The target is a START domain-containing protein from Telluribacter.

Target sequence: MRSILLLIAFLILPVADDWEKEYTKNNIAVYTRNVDGSRFKSAKAETTYGSSWQNLQQMLFKPEIYSDLINNCESSEMVKAIDQDSFIAYLTFDSPWPFENRDVYIHFTSRMDNGNLVINLKEDESYDKKDEYVRIENLRGEWIINGSGGNTAASFTFFMNPGGSISPWMVNKKADVIVFNILLNIKNRL

Starting nanobody, numbered sequentially along the chain: QVQLQESGGGLVQAGGSLRLSCAASGQTFSIDAVGWFRQAPGKEREFVALIDFEDGSTYYADSVQGRFTISRDNAETTVYLQMNSLKPEDTAVYYCAAILLYGSEDGSFLFYWGQGTQVTVSS

Predicted starting complex, target first:
Amino acid sequence: MRSILLLIAFLILPVADDWEKEYTKNNIAVYTRNVDGSRFKSAKAETTYGSSWQNLQQMLFKPEIYSDLINNCESSEMVKAIDQDSFIAYLTFDSPWPFENRDVYIHFTSRMDNGNLVINLKEDESYDKKDEYVRIENLRGEWIINGSGGNTAASFTFFMNPGGSISPWMVNKKADVIVFNILLNIKNRL
Amino acid sequence: QVQLQESGGGLVQAGGSLRLSCAASGQTFSIDAVGWFRQAPGKEREFVALIDFEDGSTYYADSVQGRFTISRDNAETTVYLQMNSLKPEDTAVYYCAAILLYGSEDGSFLFYWGQGTQVTVSS
Repeated sequence: MRSILLLIAFLILPVADDWEKEYTKNNIAVYTRNVDGSRFKSAKAETTYGSSWQNLQQMLFKPEIYSDLINNCESSEMVKAIDQDSFIAYLTFDSPWPFENRDVYIHFTSRMDNGNLVINLKEDESYDKKDEYVRIENLRGEWIINGSGGNTAASFTFFMNPGGSISPWMVNKKADVIVFNILLNIKNRL
Repeated sequence: QVQLQESGGGLVQAGGSLRLSCAASGQTFSIDAVGWFRQAPGKEREFVALIDFEDGSTYYADSVQGRFTISRDNAETTVYLQMNSLKPEDTAVYYCAAILLYGSEDGSFLFYWGQGTQVTVSS
């Protein structure tokens, strides 16, 4: 009668998704995760809208309204329309005293991918800094949008380094609030 | 109502050391973090170091990483900034701030600032 040898093998499984759920409020689910090589976290928010994905796309492709969608955004404008799927926007942000205000140029690009509208955001580093602003660094984001039957499922992922003198602790404690408020403000306008 | 008093500033030669203290009083139970900030003339008040009161995590600006150490006396709400290998560009008024995550209903931080202590690093 042979004894059963138990071989304990270490399986190093790839981490599939390291998003940590923070909360669900107003039917908006919010997540954060660490980013390798950064002291700043990424945040993600997901919801459904009772409006078509085309209405959401039309809203997102009008950067002049971003100051109504983003709570501390003081001004927002389209700088360059590249084509029907891409543009560059310039945004300014108010900071509480004693911190300086921030700005950023963002390149938006969109595509259809397996029935999803995917909108990528990336800072455009080709624009000169302005003396009255601290330039936001390493900004990136992604919308994943899918519509069915006049309803829309939307996911927004966001990351940035705010630049300058703001501590990573302050940014990370509010990263979830930023993405939550964007999705909520859209919900209140669709 | 949190009051902060900084101390320990002064004149020091480059390469020297100073230790700053931030003594908090009043309604200190609700403090979530204490940070050190500094302001040179004509510049933005900038982040230097922070200690999270919940888990003791510490954070540093890149310009001071490895030279400055923030610590806390758990028996008192006193926070220290040990500044080693000081450089002339470290010259500033140093402020401590008590930071409350839930100090306002709109989700903004609430800050209580000390009056500052001057640090001057001569070349």

All structures here were computed, and each change in binding is a model's prediction for that variant's interface, not a measurement.

## Asp32Ile

The first variant, Asp32Ile in CDR1, was predicted to impair binding. Isoleucine rested against the target's Trp169, which aspartate had only grazed, but the binder's Leu101 lost contact with target Trp169 and Lys173. That loss may have outweighed the gains, which included a salt bridge from binder Glu54 to Lys173.

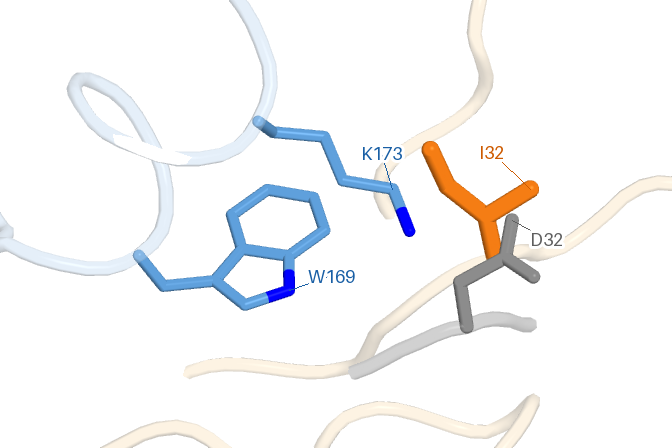
Asp32Ile near target Trp169 and Lys173, with the old side chain gray, the new one orange and target residues blue. Only one of the repeated predictions is pictured each time, with dashes for its possible hydrogen bonds; the description keeps to bonds found in a majority of the models.

## Phe109Arg and Phe111Pro

Together, Phe109Arg and Phe111Pro in CDR3 underperformed in silico. Both phenylalanines had lain against target Met170, and Phe109 also met Trp169, Lys173 and Lys174. Removing both rings plausibly cost hydrophobic contact, but the variant could not be placed reliably, so its own contacts were unknown.

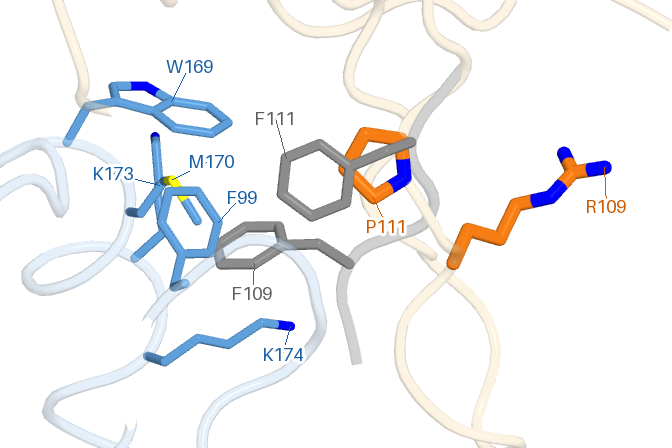
Phe109Arg and Phe111Pro, overlaid on the earlier design's pose, near target Trp169, Met170, Lys173 and Lys174.

## Leu50Asn

Leu50Asn in CDR2 gave a better predicted binder. Like leucine, asparagine touched target Trp169, but its amide also hydrogen-bonded to Ser167, suggesting that a polar group suited this spot. Binder Phe47 and Phe111 gained contacts with target Ile166 and Phe99, respectively. This variant became the running best.

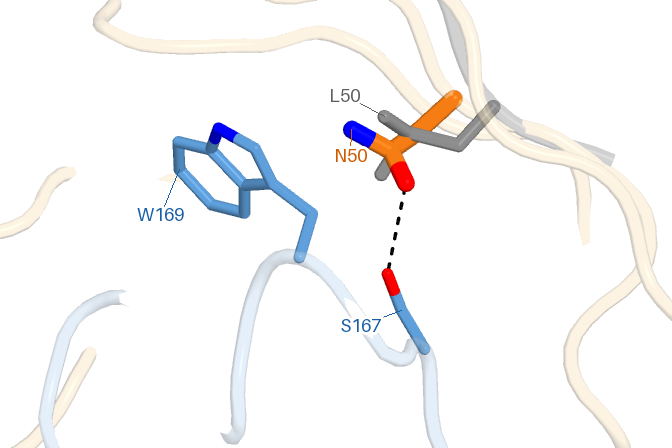
Leu50Asn beside target Ser167 and Trp169.

## Asn50Leu, Leu101Tyr and Tyr102Asn

Combining Asn50Leu with the CDR3 edits Leu101Tyr and Tyr102Asn left predicted binding about level with the running best. The bond to target Ser167 disappeared, while Tyr101 hydrogen-bonded to the backbone of target Lys173; position 102 made no lasting contact. Gains and losses may have cancelled, and the edits were not kept.

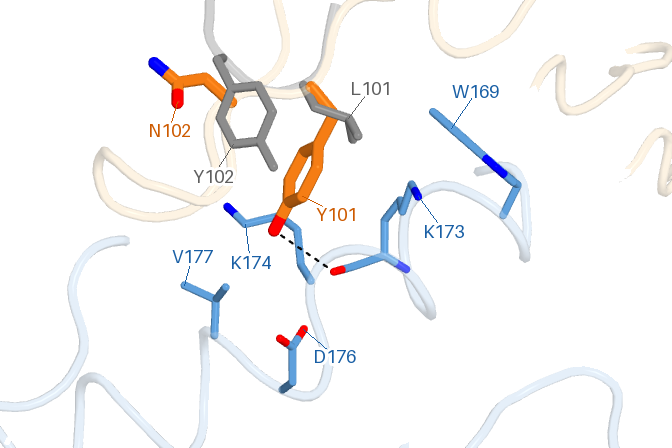
Leu101Tyr and Tyr102Asn near target Trp169, Lys173 and Lys174.

## Asn50Leu and Asp52Asn

Pairing Asn50Leu with Asp52Asn in CDR2 was predicted to impair binding severely. Asp52 had hydrogen-bonded to target Trp169 and formed a salt bridge with Lys173; neutral asparagine did neither. The bond to target Ser167 also vanished, as did binder Phe47's backbone bond to Ser165. Dismantling this polar network probably explained the drop.

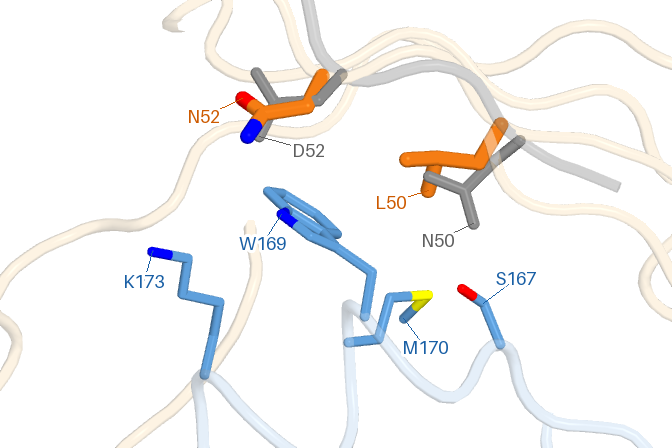
Asn50Leu and Asp52Asn near target Ser167, Trp169 and Lys173.

## Glu105Asp

Glu105Asp in CDR3 made no appreciable difference in silico. Aspartate formed a salt bridge with target Lys25, where glutamate had lacked a stable partner. Exposed charge pairs often add little because water competes for them, which may have applied here. The running best stood.

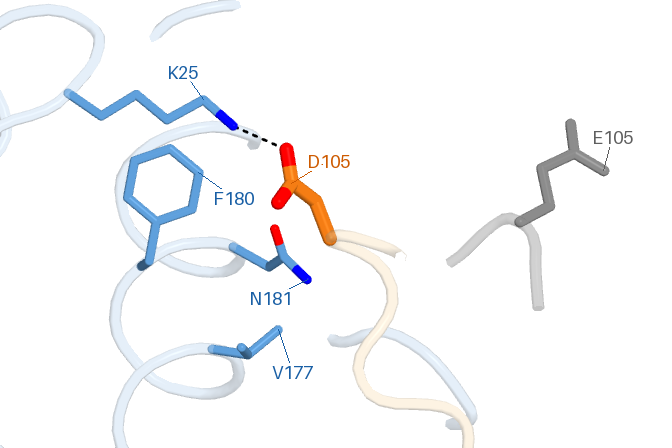
Glu105Asp near target Lys25, with the old binder overlaid on the new pose.

## Phe111Arg

Phe111Arg produced a poorer predicted binder. The ring had nestled against target Phe99 and Met170, whereas arginine made no persistent contact, probably because its charge suited that greasy surface poorly. Binder Leu110 picked up target Pro98 and Phe99, but Phe47 lost its backbone bond to target Ser165.

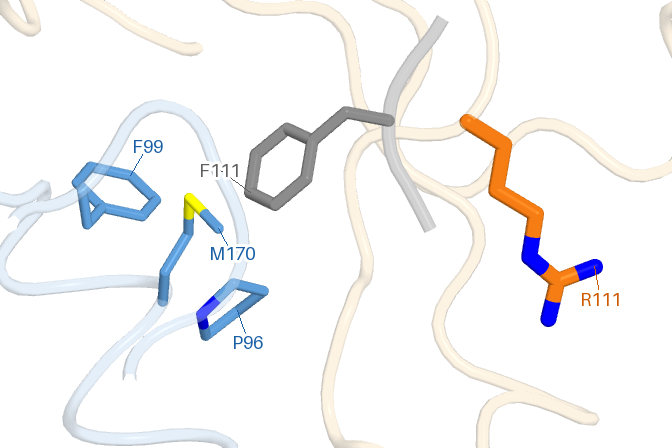
Phe111Arg near target Pro96, Phe99 and Met170.

## Asp32Leu, Leu101Trp and Phe111Met

With Asp32Leu, Leu101Trp and Phe111Met, the variant roughly matched the running best in silico and did not replace it. Leu32 still touched target Trp169, Trp101 lay along Lys173 and Lys174, and Met111 retained Phe99 and Met170. Preserved nonpolar contact may have sufficed, even without the salt bridge between binder Asp52 and Lys173.

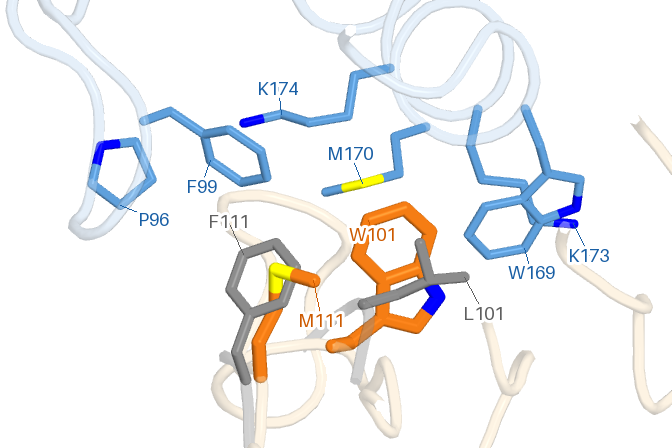
Phe111Met and Leu101Trp near target Phe99, Met170, Lys173 and Lys174.

## Tyr102Asn and Phe109Tyr

Predicted binding held steady with Tyr102Asn and Phe109Tyr. Position 102 again had no regular partner. Tyr109 gave up contact with target Trp169 and Lys173, kept Met170 and Lys174, and hydrogen-bonded to the backbone of Met170. It seemed an even trade, and neither edit was retained.

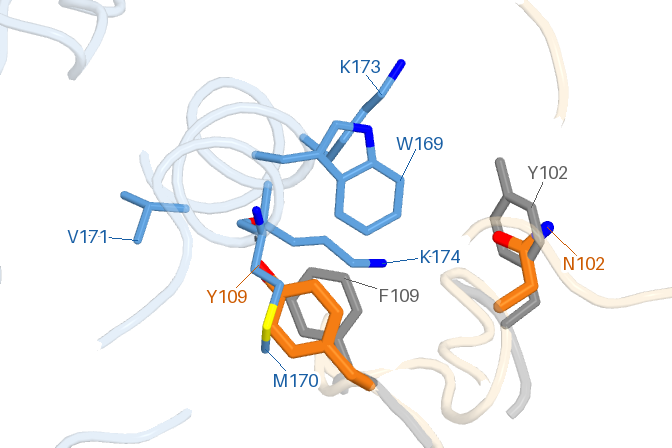
Phe109Tyr and Tyr102Asn near target Trp169, Met170, Lys173 and Lys174.

## Tyr59Asp

Tyr59Asp in CDR2 neither improved nor impaired predicted binding noticeably. The contact shifted from target Trp169 to neighboring Pro168, suggesting that the large ring was dispensable. The running best kept its tyrosine.

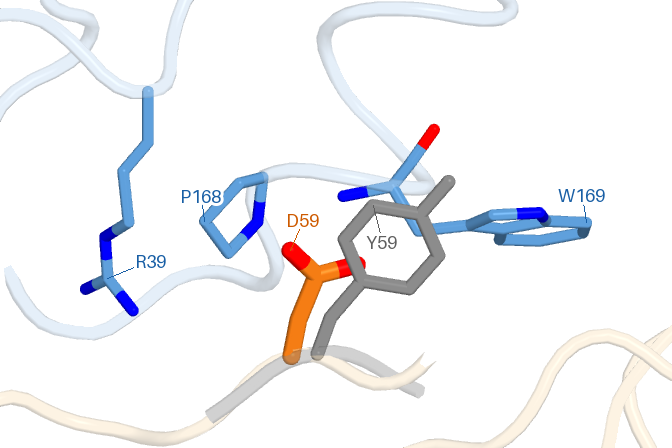
Tyr59Asp near target Pro168 and Trp169.

## Phe111Tyr

Phe111Tyr underperformed in silico. Tyrosine touched the same target residues, Phe99 and Met170, so the contacts did not explain the result. One possibility was the cost of placing a hydroxyl in nonpolar surroundings, consistent with arginine faring poorly here and methionine being tolerated alongside other edits.

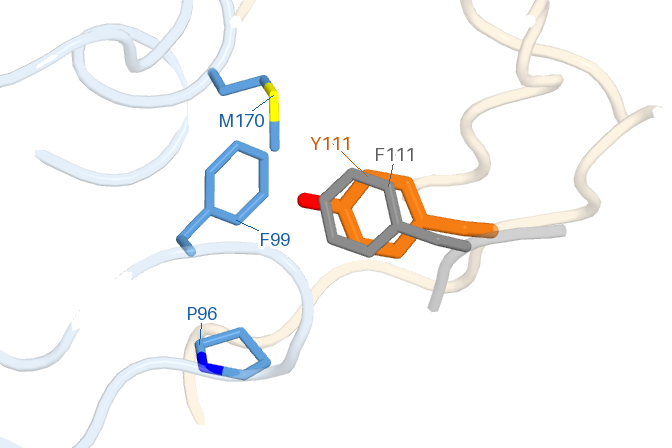
Phe111Tyr near target Phe99 and Met170.

## Glu54Ser

Glu54Ser in CDR2 left an essentially equivalent predicted binder. Neither side chain engaged the target consistently, so removing the charge presumably had little to disturb. The edit was not carried forward.

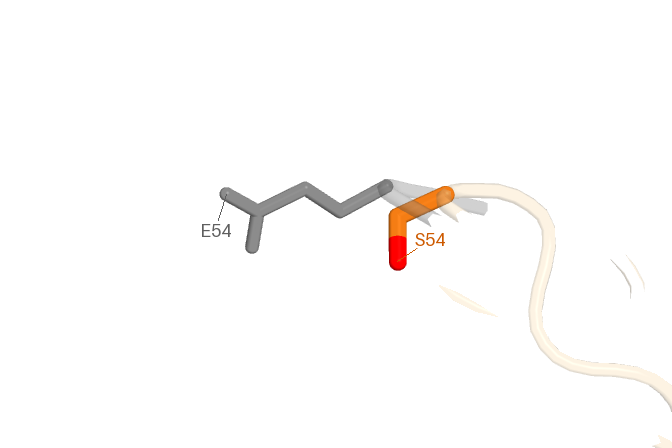
Glu54Ser, with no target residue close enough to be drawn.

## Tyr59Thr and Leu101Phe

The variant carrying Tyr59Thr and Leu101Phe outperformed the running best in silico and replaced it. Thr59 met target Pro168 instead of Trp169. Phe101 lay against target Lys173 and Lys174, whose long hydrocarbon stems can support a ring. That fit may have helped, though neither edit was tested alone. The gain came despite position 101 losing Trp169 and a backbone bond to Lys174, and binder Asp52 losing its salt bridge.

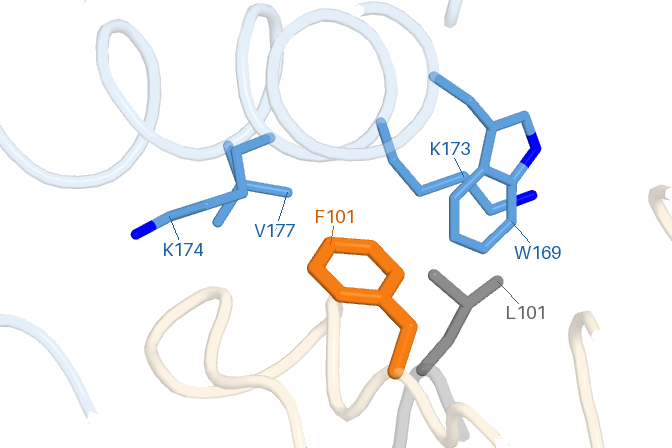
Leu101Phe beside target Lys173 and Lys174.

## Gly103Arg, Asp106Gly and Leu110Tyr

The CDR3 edits Gly103Arg, Asp106Gly and Leu110Tyr were jointly predicted to improve binding. Where glycine had only brushed target Val177, Arg103 formed a salt bridge with Asp176. Position 106 remained marginal, and 110 made no sustained contact. Binder Phe111 and Trp113 gained target Pro96 and Phe99, respectively. The charge pair was a plausible contributor, but the credit could not be divided. All three edits entered the running best.

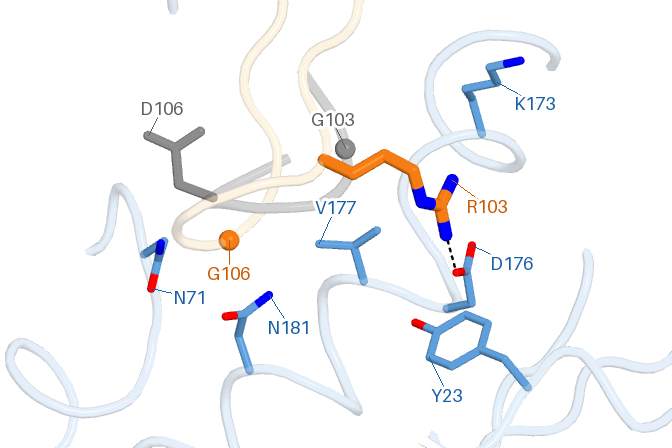
Asp106Gly and Gly103Arg near target Asn71, Asp176, Val177 and Asn181.

## Thr59Tyr and Gly107Asp

Thr59Tyr with Gly107Asp in CDR3 yielded a poorer predicted binder. In this background, either residue at 59 touched target Pro168 and Trp169. Asp107 kept the backbone bond to target Lys174 but brought a charge against nonpolar Val177. Binder Arg103 also approached the like-charged target Lys173, and Phe47 lost its bond to target Ser165. Any of these could have contributed.

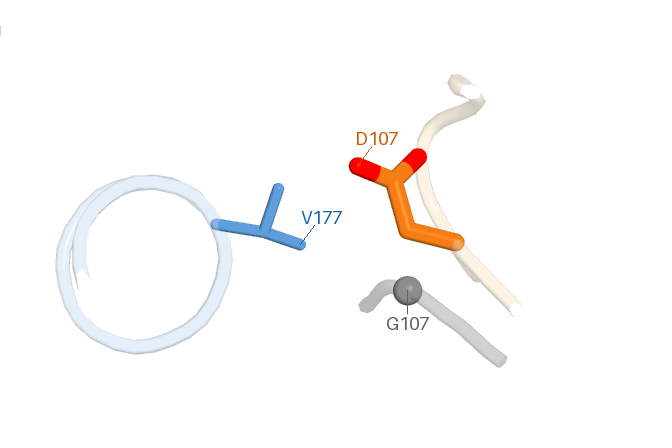
Gly107Asp beside target Val177.

## Asn50Gly, Asp52Asn and Arg103Met

Asn50Gly, Asp52Asn and Arg103Met together underperformed by a wide margin in silico. The CDR2 hydrogen bonds to target Ser167 and Trp169 disappeared, along with most of that pair's contact with the tryptophan. Met103 exchanged the salt bridge to target Asp176 for contact with Val177. Both variants containing Asp52Asn fell sharply, casting suspicion on it, although both also changed position 50.

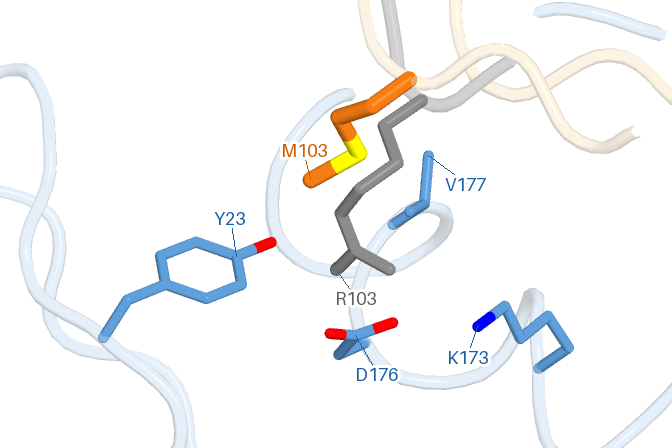
Arg103Met near target Asp176 and Val177.

## Phe101Asp

Phe101Asp was predicted to impair binding greatly. Aspartate formed a salt bridge with target Lys174, and binder Asp52 regained its bridge to Lys173, but the ring's contact with both lysines was gone. Since leucine, tyrosine and tryptophan had also been tolerated here, nonpolar bulk apparently mattered more than opposite charge.

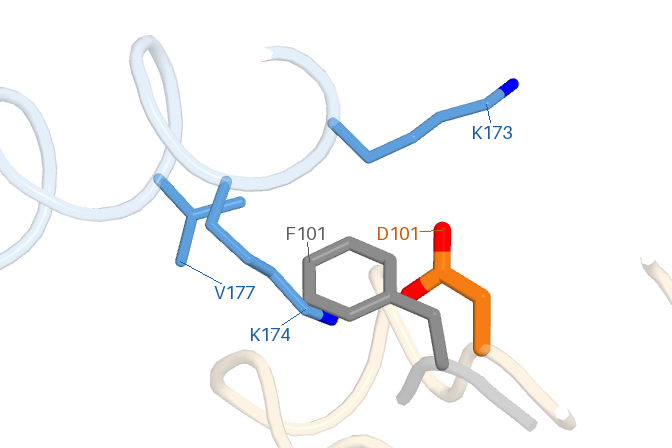
Phe101Asp beside target Lys173 and Lys174.

## What the predictions favor

The overall best design carried Leu50Asn, Tyr59Thr, Leu101Phe, Gly103Arg, Asp106Gly and Leu110Tyr. It was a far better predicted binder than the start, with a confidently modelled interface.

Final sequence: QVQLQESGGGLVQAGGSLRLSCAASGQTFSIDAVGWFRQAPGKEREFVANIDFEDGSTTYADSVQGRFTISRDNAETTVYLQMNSLKPEDTAVYYCAAILFYRSEGGSFYFYWGQGTQVTVSS

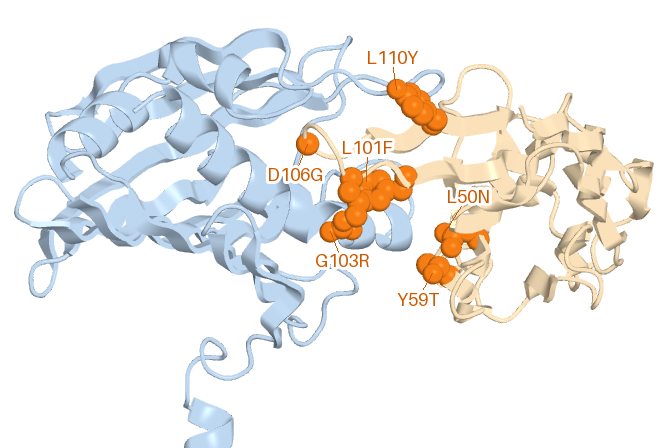
The final complex, with the target pale blue, the binder pale orange and side chains differing from the start as orange spheres.

The predictions favored surrounding target Trp169 with both nonpolar contact and hydrogen bonds: binder Asp52 bonded to the tryptophan itself, and Asn50 to nearby Ser167. They favored large hydrophobic side chains at binder 101 and 109, along target Lys173 and Lys174, and phenylalanine at 111, against target Phe99 and Met170. Arg103 opposite target Asp176 and Gly107 near Val177 belonged to the preferred combination, though neither was isolated.

The binder's framework also contributed, with Phe37, Arg45 and Trp113 covering target Trp97 to Phe99, Phe47 bonding to the backbone of Ser165, and Asp62 pairing with Arg39. Binder positions 54, 102 and 105 appeared more forgiving.

The predictions argued against arginine or tyrosine at binder 111, isoleucine at 32, and giving up the hydrogen bonds of 50 and 52 together. They also warned against trading hydrophobic contact at 101 for a salt bridge, even with target lysines beside it.